Interviewer: The target is a bacterial crAss001_48 related protein, with this sequence: MFAGRLHIGHLLPHQQRIVGEKVQLDDKVDKLSRFLGGEFFRSLESGEQERLTAQLGAMREYQQILAERIAAF

The starting antibody Fv, numbered sequentially along each chain, is: VH: QVQLVESGGGLVKPGGSLRLSCVSSGFRFRYFDLSWVRQAPGGGLEWVANILNVRNKVYYVDSVKGRFTSSRDNTKNSLFLQLNSLRAEDTGIYYCTRQQLYLVNWGQGTLVTVSS VL: DVVLTQSPLSLPVILGQPASISCRSSQSLVDSNGDTWLNWFQQRPGQSPRRLIYKVSDRDSGVPERFSGSGSGTDFTLEISRVEAEDVGIYYCMQSLQQPRTFGQGTKVEIK

The predicted pose of the binder on its target:
């Protein structure tokens, strides 16, 4: 979303919370992505590798939905 | 156990069309990127399409852009490749594959032959 | 597109001896985090391709220790320390940094 077209100070309280959640989710997606690329991840059993990689996929889908909601403000 | 099973290959004349399918099992299909890779009769491999799990984004190799379209149906755990305006150089074995970090799986492939 | 050039394209080998395959990339395969996205695949006769090495040097599960990868930036090497009969097949390098992902031409390994 292009933040320059949206003045956060004019958002309703629930809209402000959604923006905050999106920012936090972006950070968590980035951290998980980096974790999945590391040596410790490689040492995990395959079932946990599957679950964590699926978790990143689910988080990216949620991330996309939040971005769509914010764009519709 | 992860499985990827391709189907839809066959013999077709130049300019014709085919639709390939890949049915998956053993993983949460919705959350993974998937790809089509083809192998020419001489052995060369080409990454035809990379289909992301979000944003409906598909990356194609230049040689197939405008002719091939790939899509996914998460409710059927299926990946599709529509092959249009086929040429002799499209002949090969088409593999459905998951290549996600350390998670690697291949189907057995389906043969596409484009010949007069 | 990123071009990968393998050398040699045909590699006759002697059982029990070392073998080496080179791959050169037309551009750096290093991302902004310092990771290098060059992979190696093996295809035995009649089988689907199998990834051997991920990100230059990380062996995939079940890949024998006689396979090792090395390299940096644009120049990469796959080594087999002691060739076995089951190592016959075609070997490809592949880059996964840039879209579309691309393969080298392949190196056919066969027993002398």
């Amino acid at each position: 979303m292009f933040a320059g077209r949206l003045h956060i100070g004019h958002l309703l309280p629930h809209q402000q919370r959604i923006v905050g959640e999106k920012v936090q989710l972006d950070d968590k997606v980035d951290k998980l992505s980096r974790f999945l690329g590391g040596e410790f991840f490689r040492s995990l059993e395959s079932g946990e590798q599957e679950r964590l990689t699926a978790q990143l996929g689910a988080m990216r889908e949620y991330q996309q939905i939040l971005a769509e909601r914010i764009a519709a403000f | 156990q992860v499985q990827l099973v391709e189907s839809g290959g066959g013999l077709v004349k130049p300019g014709g069309s085919l639709r390939l399918s890949c049915v998956s099992s053993g993983f949460r299909f919705r959350y993974f990127d998937l790809s089509w890779v083809r192998q020419a009769p001489g052995g060369g491999l080409e990454w035809v399409a990379n289909i992301l799990n979000v944003r409906n984004k598909v990356y194609y190799v230049d040689s197939v852009k405008g002719r091939f379209t790939s899509s996914r149906d998460n409710t059927k755990n299926s990946l599709f490749l529509q092959l249009n305006s086929l040429r002799a150089e499209d002949t090969g074995i088409y593999y459905c594959t998951r290549q996600q970090l350390y998670l690697v799986n291949w189907g057995q492939g389906t043969l596409v032959t484009v010949s007069s | 597109d990123v071009v990968l050039t393998q050398s040699p394209l045909s590699l006759p080998v002697i059982l029990g001896q070392p073998a080496s395959i080179s791959c050169r990339s037309s551009q750096s395969l290093v991302d902004s985090n310092g990771d290098t996205w060059l992979n190696w695949f093996q295809q035995r006769p009649g089988q689907s391709p199998r990834r051997l090495i991920y990100k230059v040097s990380d062996r995939d599960s079940g890949v024998p220790e006689r396979f090792s990868g090395s390299g940096s930036g644009t120049d990469f090497t796959l080594e087999i320390s002691r060739v076995e009969a089951e190592d016959v097949g075609i070997y490809y390098c592949m880059q996964s940094l840039q879209q579309p992902r691309t393969f080298g031409q392949g190196t056919k390994v066969e027993i002398k």

Designer: All structures and binding effects here are computed, not measured.

Interviewer: What do heavy Y31->F and F32->W do in CDR-H1?

Designer: The pair is predicted to be harmful. Originally, Y31 rests on the target's helical A54, G57 and A58, and F32 on T53 and A54. The variant has no reliable pose, so either the lost hydroxyl or the larger ring could be responsible.

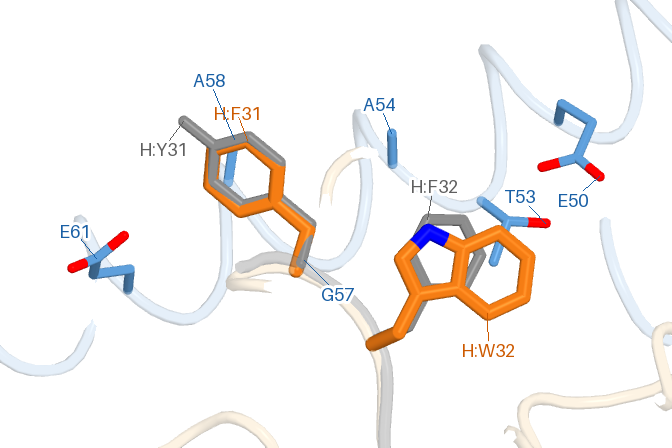
Heavy Y31->F and F32->W near target T53, A54, G57 and A58, with old side chains gray, new ones orange and target residues blue. Each close-up shows one of several predicted models, with close polar atoms joined by dashes; the text goes by what most predictions agree on, which may be fewer bonds.

Interviewer: And heavy F32->E alone?

Designer: It is predicted to bind more weakly. No dependable pose emerges, but charged glutamate is probably a poor substitute for a ring covering target T53 and A54.

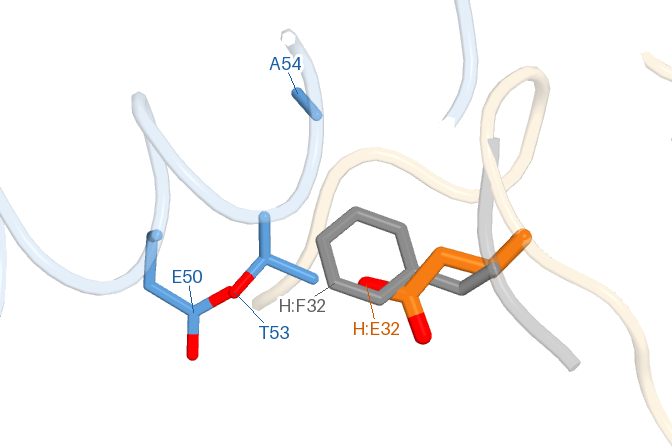
Heavy F32->E beside target E50, T53 and A54.

Interviewer: How about heavy R28->K with R98->Y?

Designer: That is computed to be strongly unfavorable, with no trustworthy pose. R28 only grazes target R51 and A54, whereas R98 in CDR-H3 forms a salt bridge with target E50. Losing that charge pair is the likelier cause, though the mutations aren't separated.

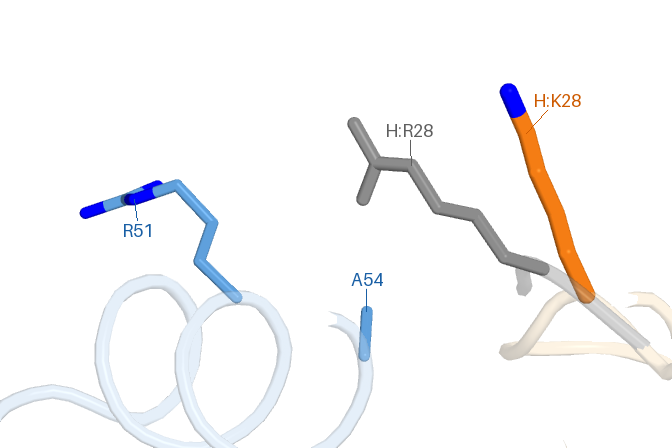
Heavy R28->K beside target R51 and A54.

Interviewer: What about heavy L101->G with light N33->Y?

Designer: This variant is predicted to bind more tightly and becomes the working design. Heavy 101 gives up its contact with target L36. In CDR-L1, where asparagine just brushed target R34, tyrosine lies against D30 and R34 and hydrogen-bonds to D30. Its reach plausibly helps, but the glycine may contribute too.

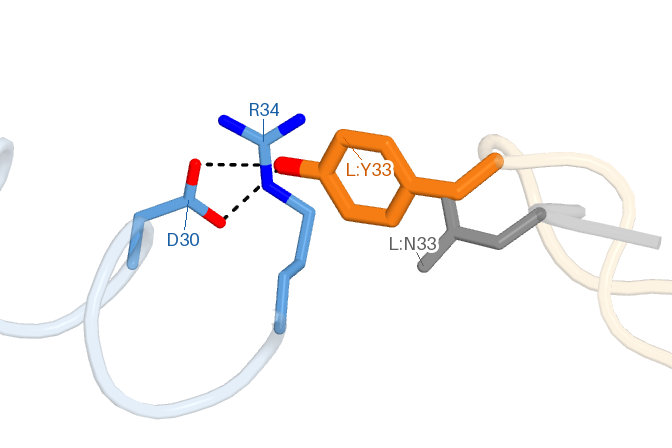
Light N33->Y beside target D30 and R34.

Interviewer: What does heavy L52->G do in CDR-H2?

Designer: It is predicted to be harmful. Neither residue keeps contact with the target, yet heavy Y102 loses a hydrogen bond to the backbone of target G37. Leucine may support the loops, but direct contacts don't explain this.

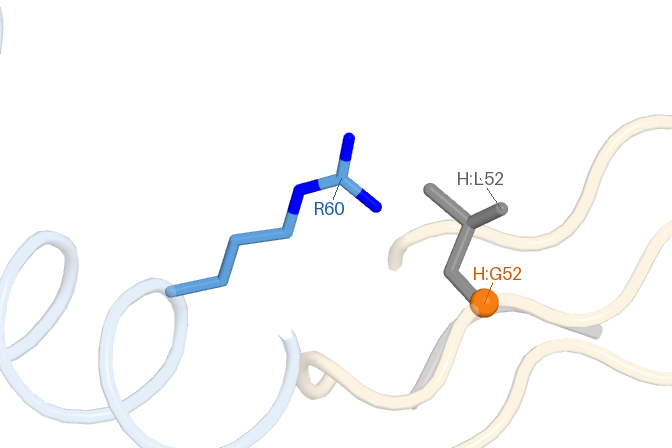
Heavy L52->G with target R60.

Interviewer: And heavy R55->S in the same loop?

Designer: That is predicted to be harmless, with no real gain, so arginine stays. Its backbone hydrogen bond to target Q64 disappears with serine, as does heavy Y102's bond to G37. Neither bond seems indispensable.

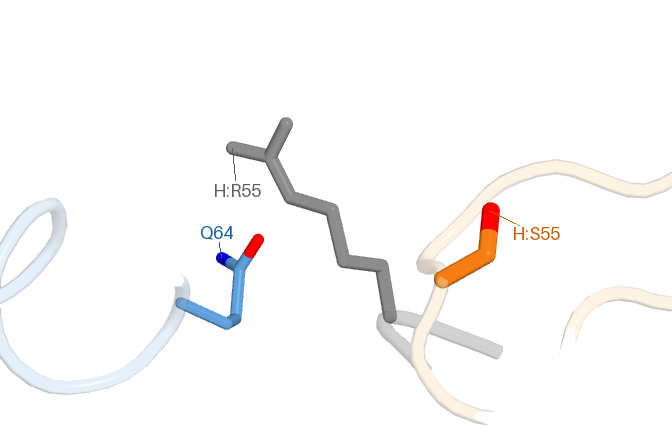
Heavy R55->S beside target Q64.

Interviewer: What happens with heavy Y102->H and light Y33->F?

Designer: Together they are computed to be unfavorable. Histidine still touches target F41 and R42 but loses tyrosine's contact and hydrogen bond with G37. Phenylalanine keeps target R34 but, lacking a hydroxyl, lets go of D30. Either loss could matter.

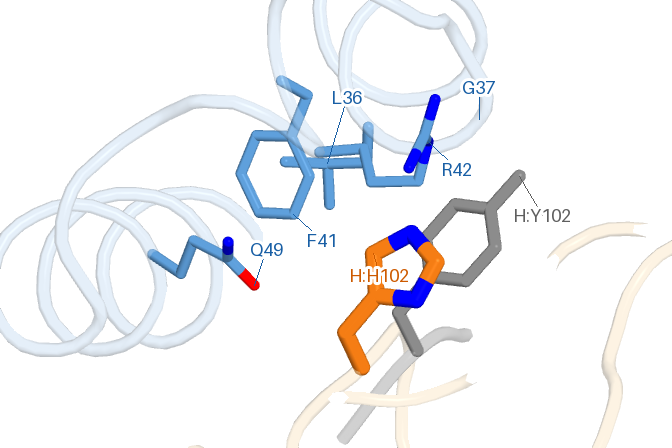
Heavy Y102->H near target G37, F41 and R42.

Interviewer: How do heavy R28->N and R55->K fare?

Designer: They are predicted to be helpful, and both enter the working design. Position 28 loses a faint touch on target A54, while lysine preserves the backbone hydrogen bond to Q64. These contacts don't account for the gain or show which mutation supplies it.

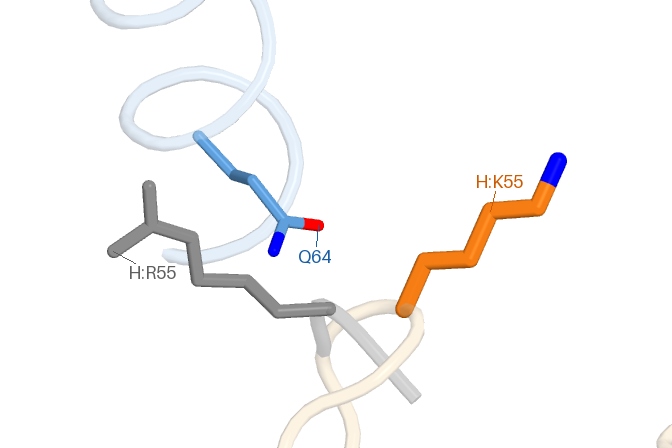
Heavy R55->K beside target Q64.

Interviewer: What about heavy N53->T with light S61->E?

Designer: The variant is predicted to bind far more weakly and has no reliable pose. Heavy N53 sits on target G57 and hydrogen-bonds to its backbone, which shorter, branched threonine may not reach. Light S61 only skims target R42, but the added charge could share the blame.

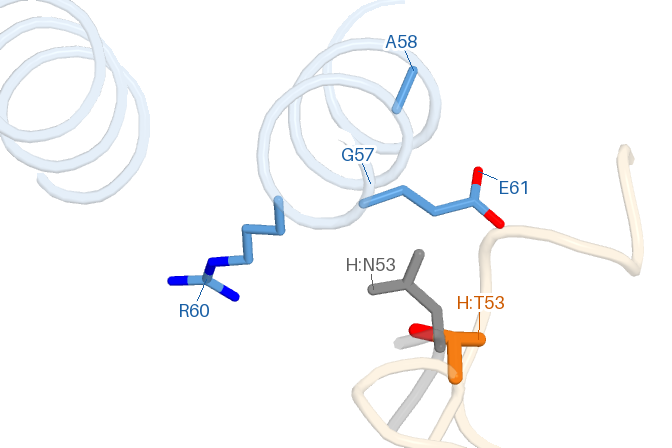
Heavy N53->T near target G57, A58, R60 and E61.

Interviewer: And heavy K55->N?

Designer: It is computed to be unfavorable. Asparagine rests against target Q64 without the backbone hydrogen bond. Since serine lost that bond harmlessly in an earlier design, the loss is an incomplete explanation.

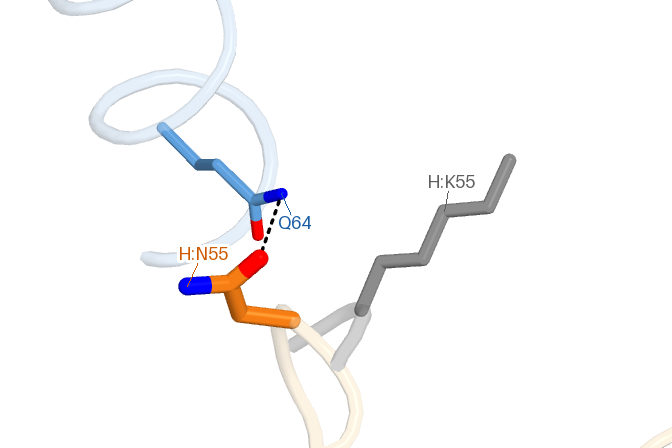
Heavy K55->N beside target Q64.

Interviewer: What does heavy Y31->V do?

Designer: That mutation is predicted to be very harmful, leaving no dependable pose. Target A54, G57 and A58 have little or no side chain, so they offer a shallow surface that tyrosine can cover and valine is probably too small to span.

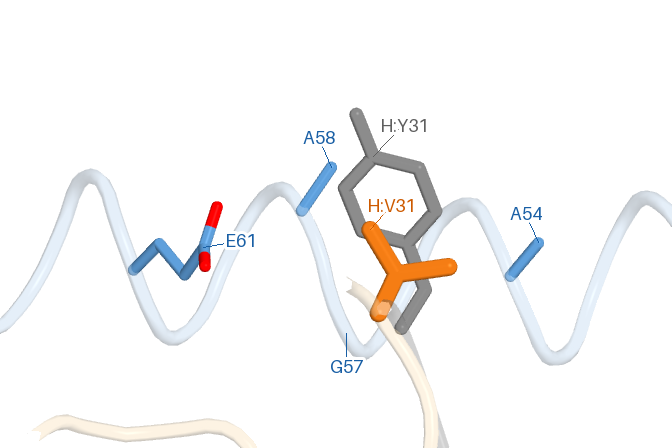
Heavy Y31->V near target A54, G57, A58 and E61.

Interviewer: How about heavy D33->S with K55->P?

Designer: The combination is computed to be strongly unfavorable, and its pose is uncertain. Serine cannot keep D33's salt bridge with target R60. Proline restricts the backbone where K55 bonds to target Q64 and may distort CDR-H2. Either could do the damage.

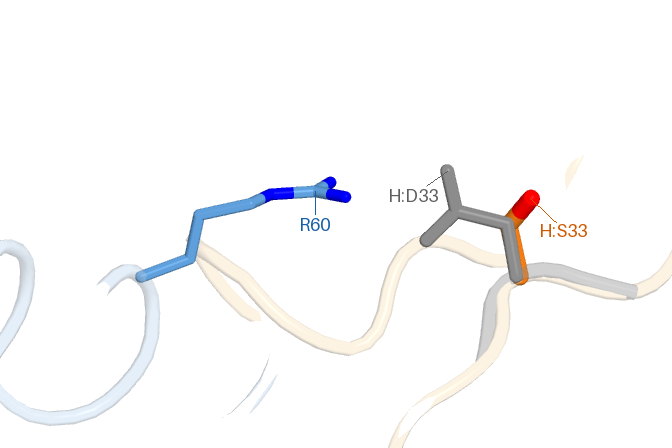
Heavy D33->S beside target R60, with the variant laid onto the earlier design's pose.

Interviewer: And heavy L103->I with light Y33->N?

Designer: Binding is predicted to be weaker. Isoleucine keeps leucine's contacts with target E50 and T53 but drops Q49. Asparagine keeps R34 but loses D30. This again suggests that light Y33's bond is useful, without isolating it.

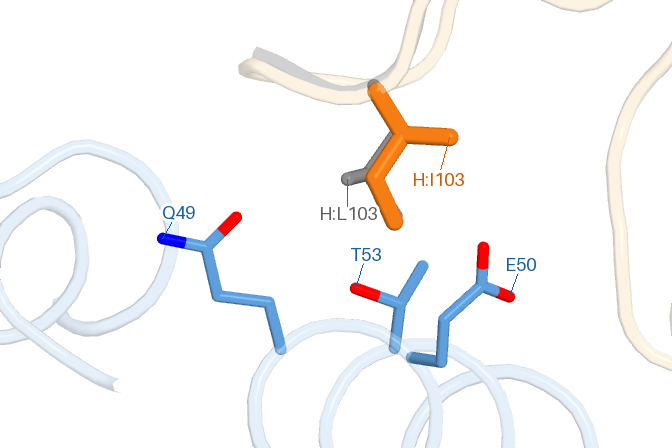
Heavy L103->I near target Q49, E50 and T53.

Interviewer: What happens with heavy N53->Q?

Designer: It is predicted to be harmful. Glutamine retains the hydrogen bond to target G57, and heavy K55 gains contact with Q64. However, heavy D33 loses its salt bridge with R60, and heavy R30 and V54 stop packing against E61. The extra length may push these neighbors away.

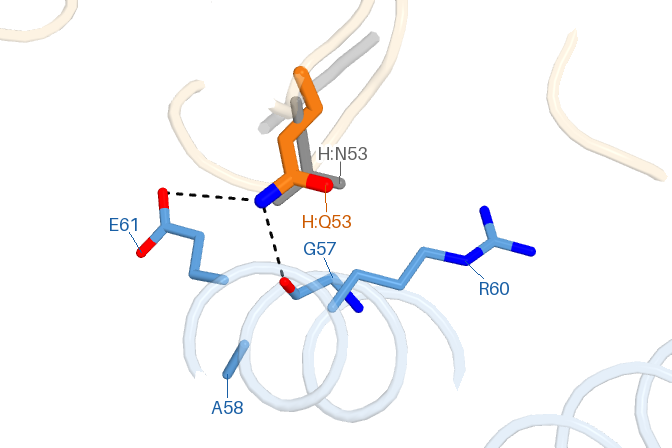
Heavy N53->Q near target G57, A58, R60 and E61.

Interviewer: What about heavy L103->Q?

Designer: This is predicted to bind more tightly and is carried into the working design. Leucine lay against target Q49, E50 and T53, while glutamine only grazes E50. Nearby, heavy G101 and Y102 gain backbone hydrogen bonds to target R42, and Y102 trades its packing on G37, F41 and R42 for S46. The benefit seems to come from CDR-H3 settling differently.

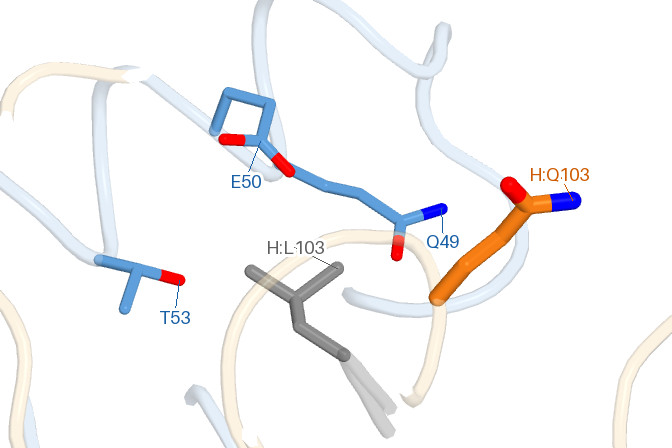
Heavy L103->Q near target Q49, E50 and T53.

Interviewer: And heavy K55->G with G101->L?

Designer: That is predicted to be very harmful. Glycine 55 keeps the backbone bond to target Q64, but leucine 101 exchanges the bond to R42 for contact with G37. Heavy Y102 returns to F41, losing S46 and its backbone bonds to R42 and E50. New contacts, heavy F32 with E50 and light D58 with R42, apparently don't compensate. Leucine may disrupt the CDR-H3 arrangement, though position 55 could also contribute.

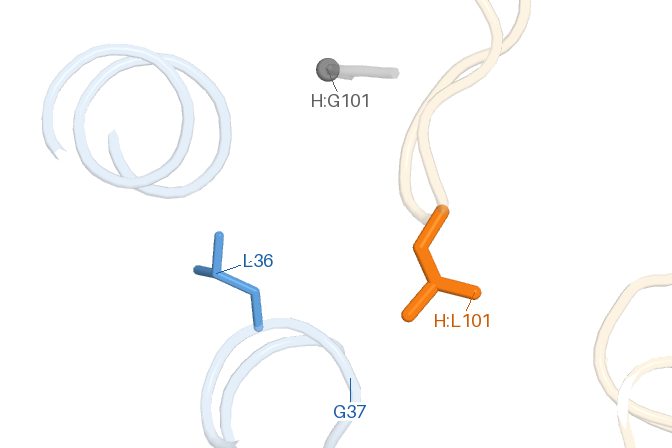
Heavy G101->L near target L36 and G37, with the old binder laid onto the new pose.

Interviewer: Which design comes out best?

Designer: The one carrying heavy R28->N, R55->K, L101->G and L103->Q with light N33->Y. It is predicted to bind far more tightly than the start, with moderate confidence in the interface.

Its sequence is: VH: QVQLVESGGGLVKPGGSLRLSCVSSGFNFRYFDLSWVRQAPGGGLEWVANILNVKNKVYYVDSVKGRFTSSRDNTKNSLFLQLNSLRAEDTGIYYCTRQQGYQVNWGQGTLVTVSS VL: DVVLTQSPLSLPVILGQPASISCRSSQSLVDSYGDTWLNWFQQRPGQSPRRLIYKVSDRDSGVPERFSGSGSGTDFTLEISRVEAEDVGIYYCMQSLQQPRTFGQGTKVEIK

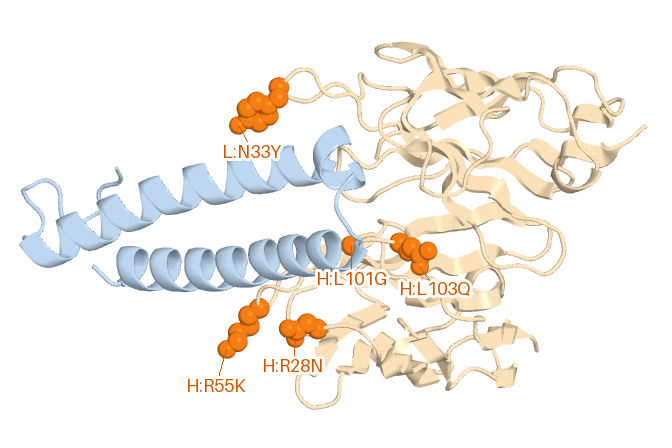
The final complex, with the target pale blue, the binder pale orange and side chains that differ from the start as orange spheres.

Interviewer: What does this target want from a binder?

Designer: The predictions favor aromatic rings at heavy 31 and 32 over the target's small helical residues from T53 to A58, and asparagine at heavy 53 against G57. Around them, the modelled interface pairs opposite charges: heavy R30 with target E61, D33 with R60, and R98 with E50.

In CDR-H3 they favor glycine at 101, tyrosine at 102 and glutamine at 103, an arrangement that lets the backbone bond to target R42 and E50. Light Y33 reaching target D30 and heavy K55 beside Q64 also belong to the favored design, though each arrived alongside another mutation.

Single mutations argue against valine at heavy 31, glutamate at 32, glycine at 52, glutamine at 53 and asparagine at 55. Paired ones suggest, less firmly, that it is best to avoid breaking the salt bridges or restoring bulk at heavy 101.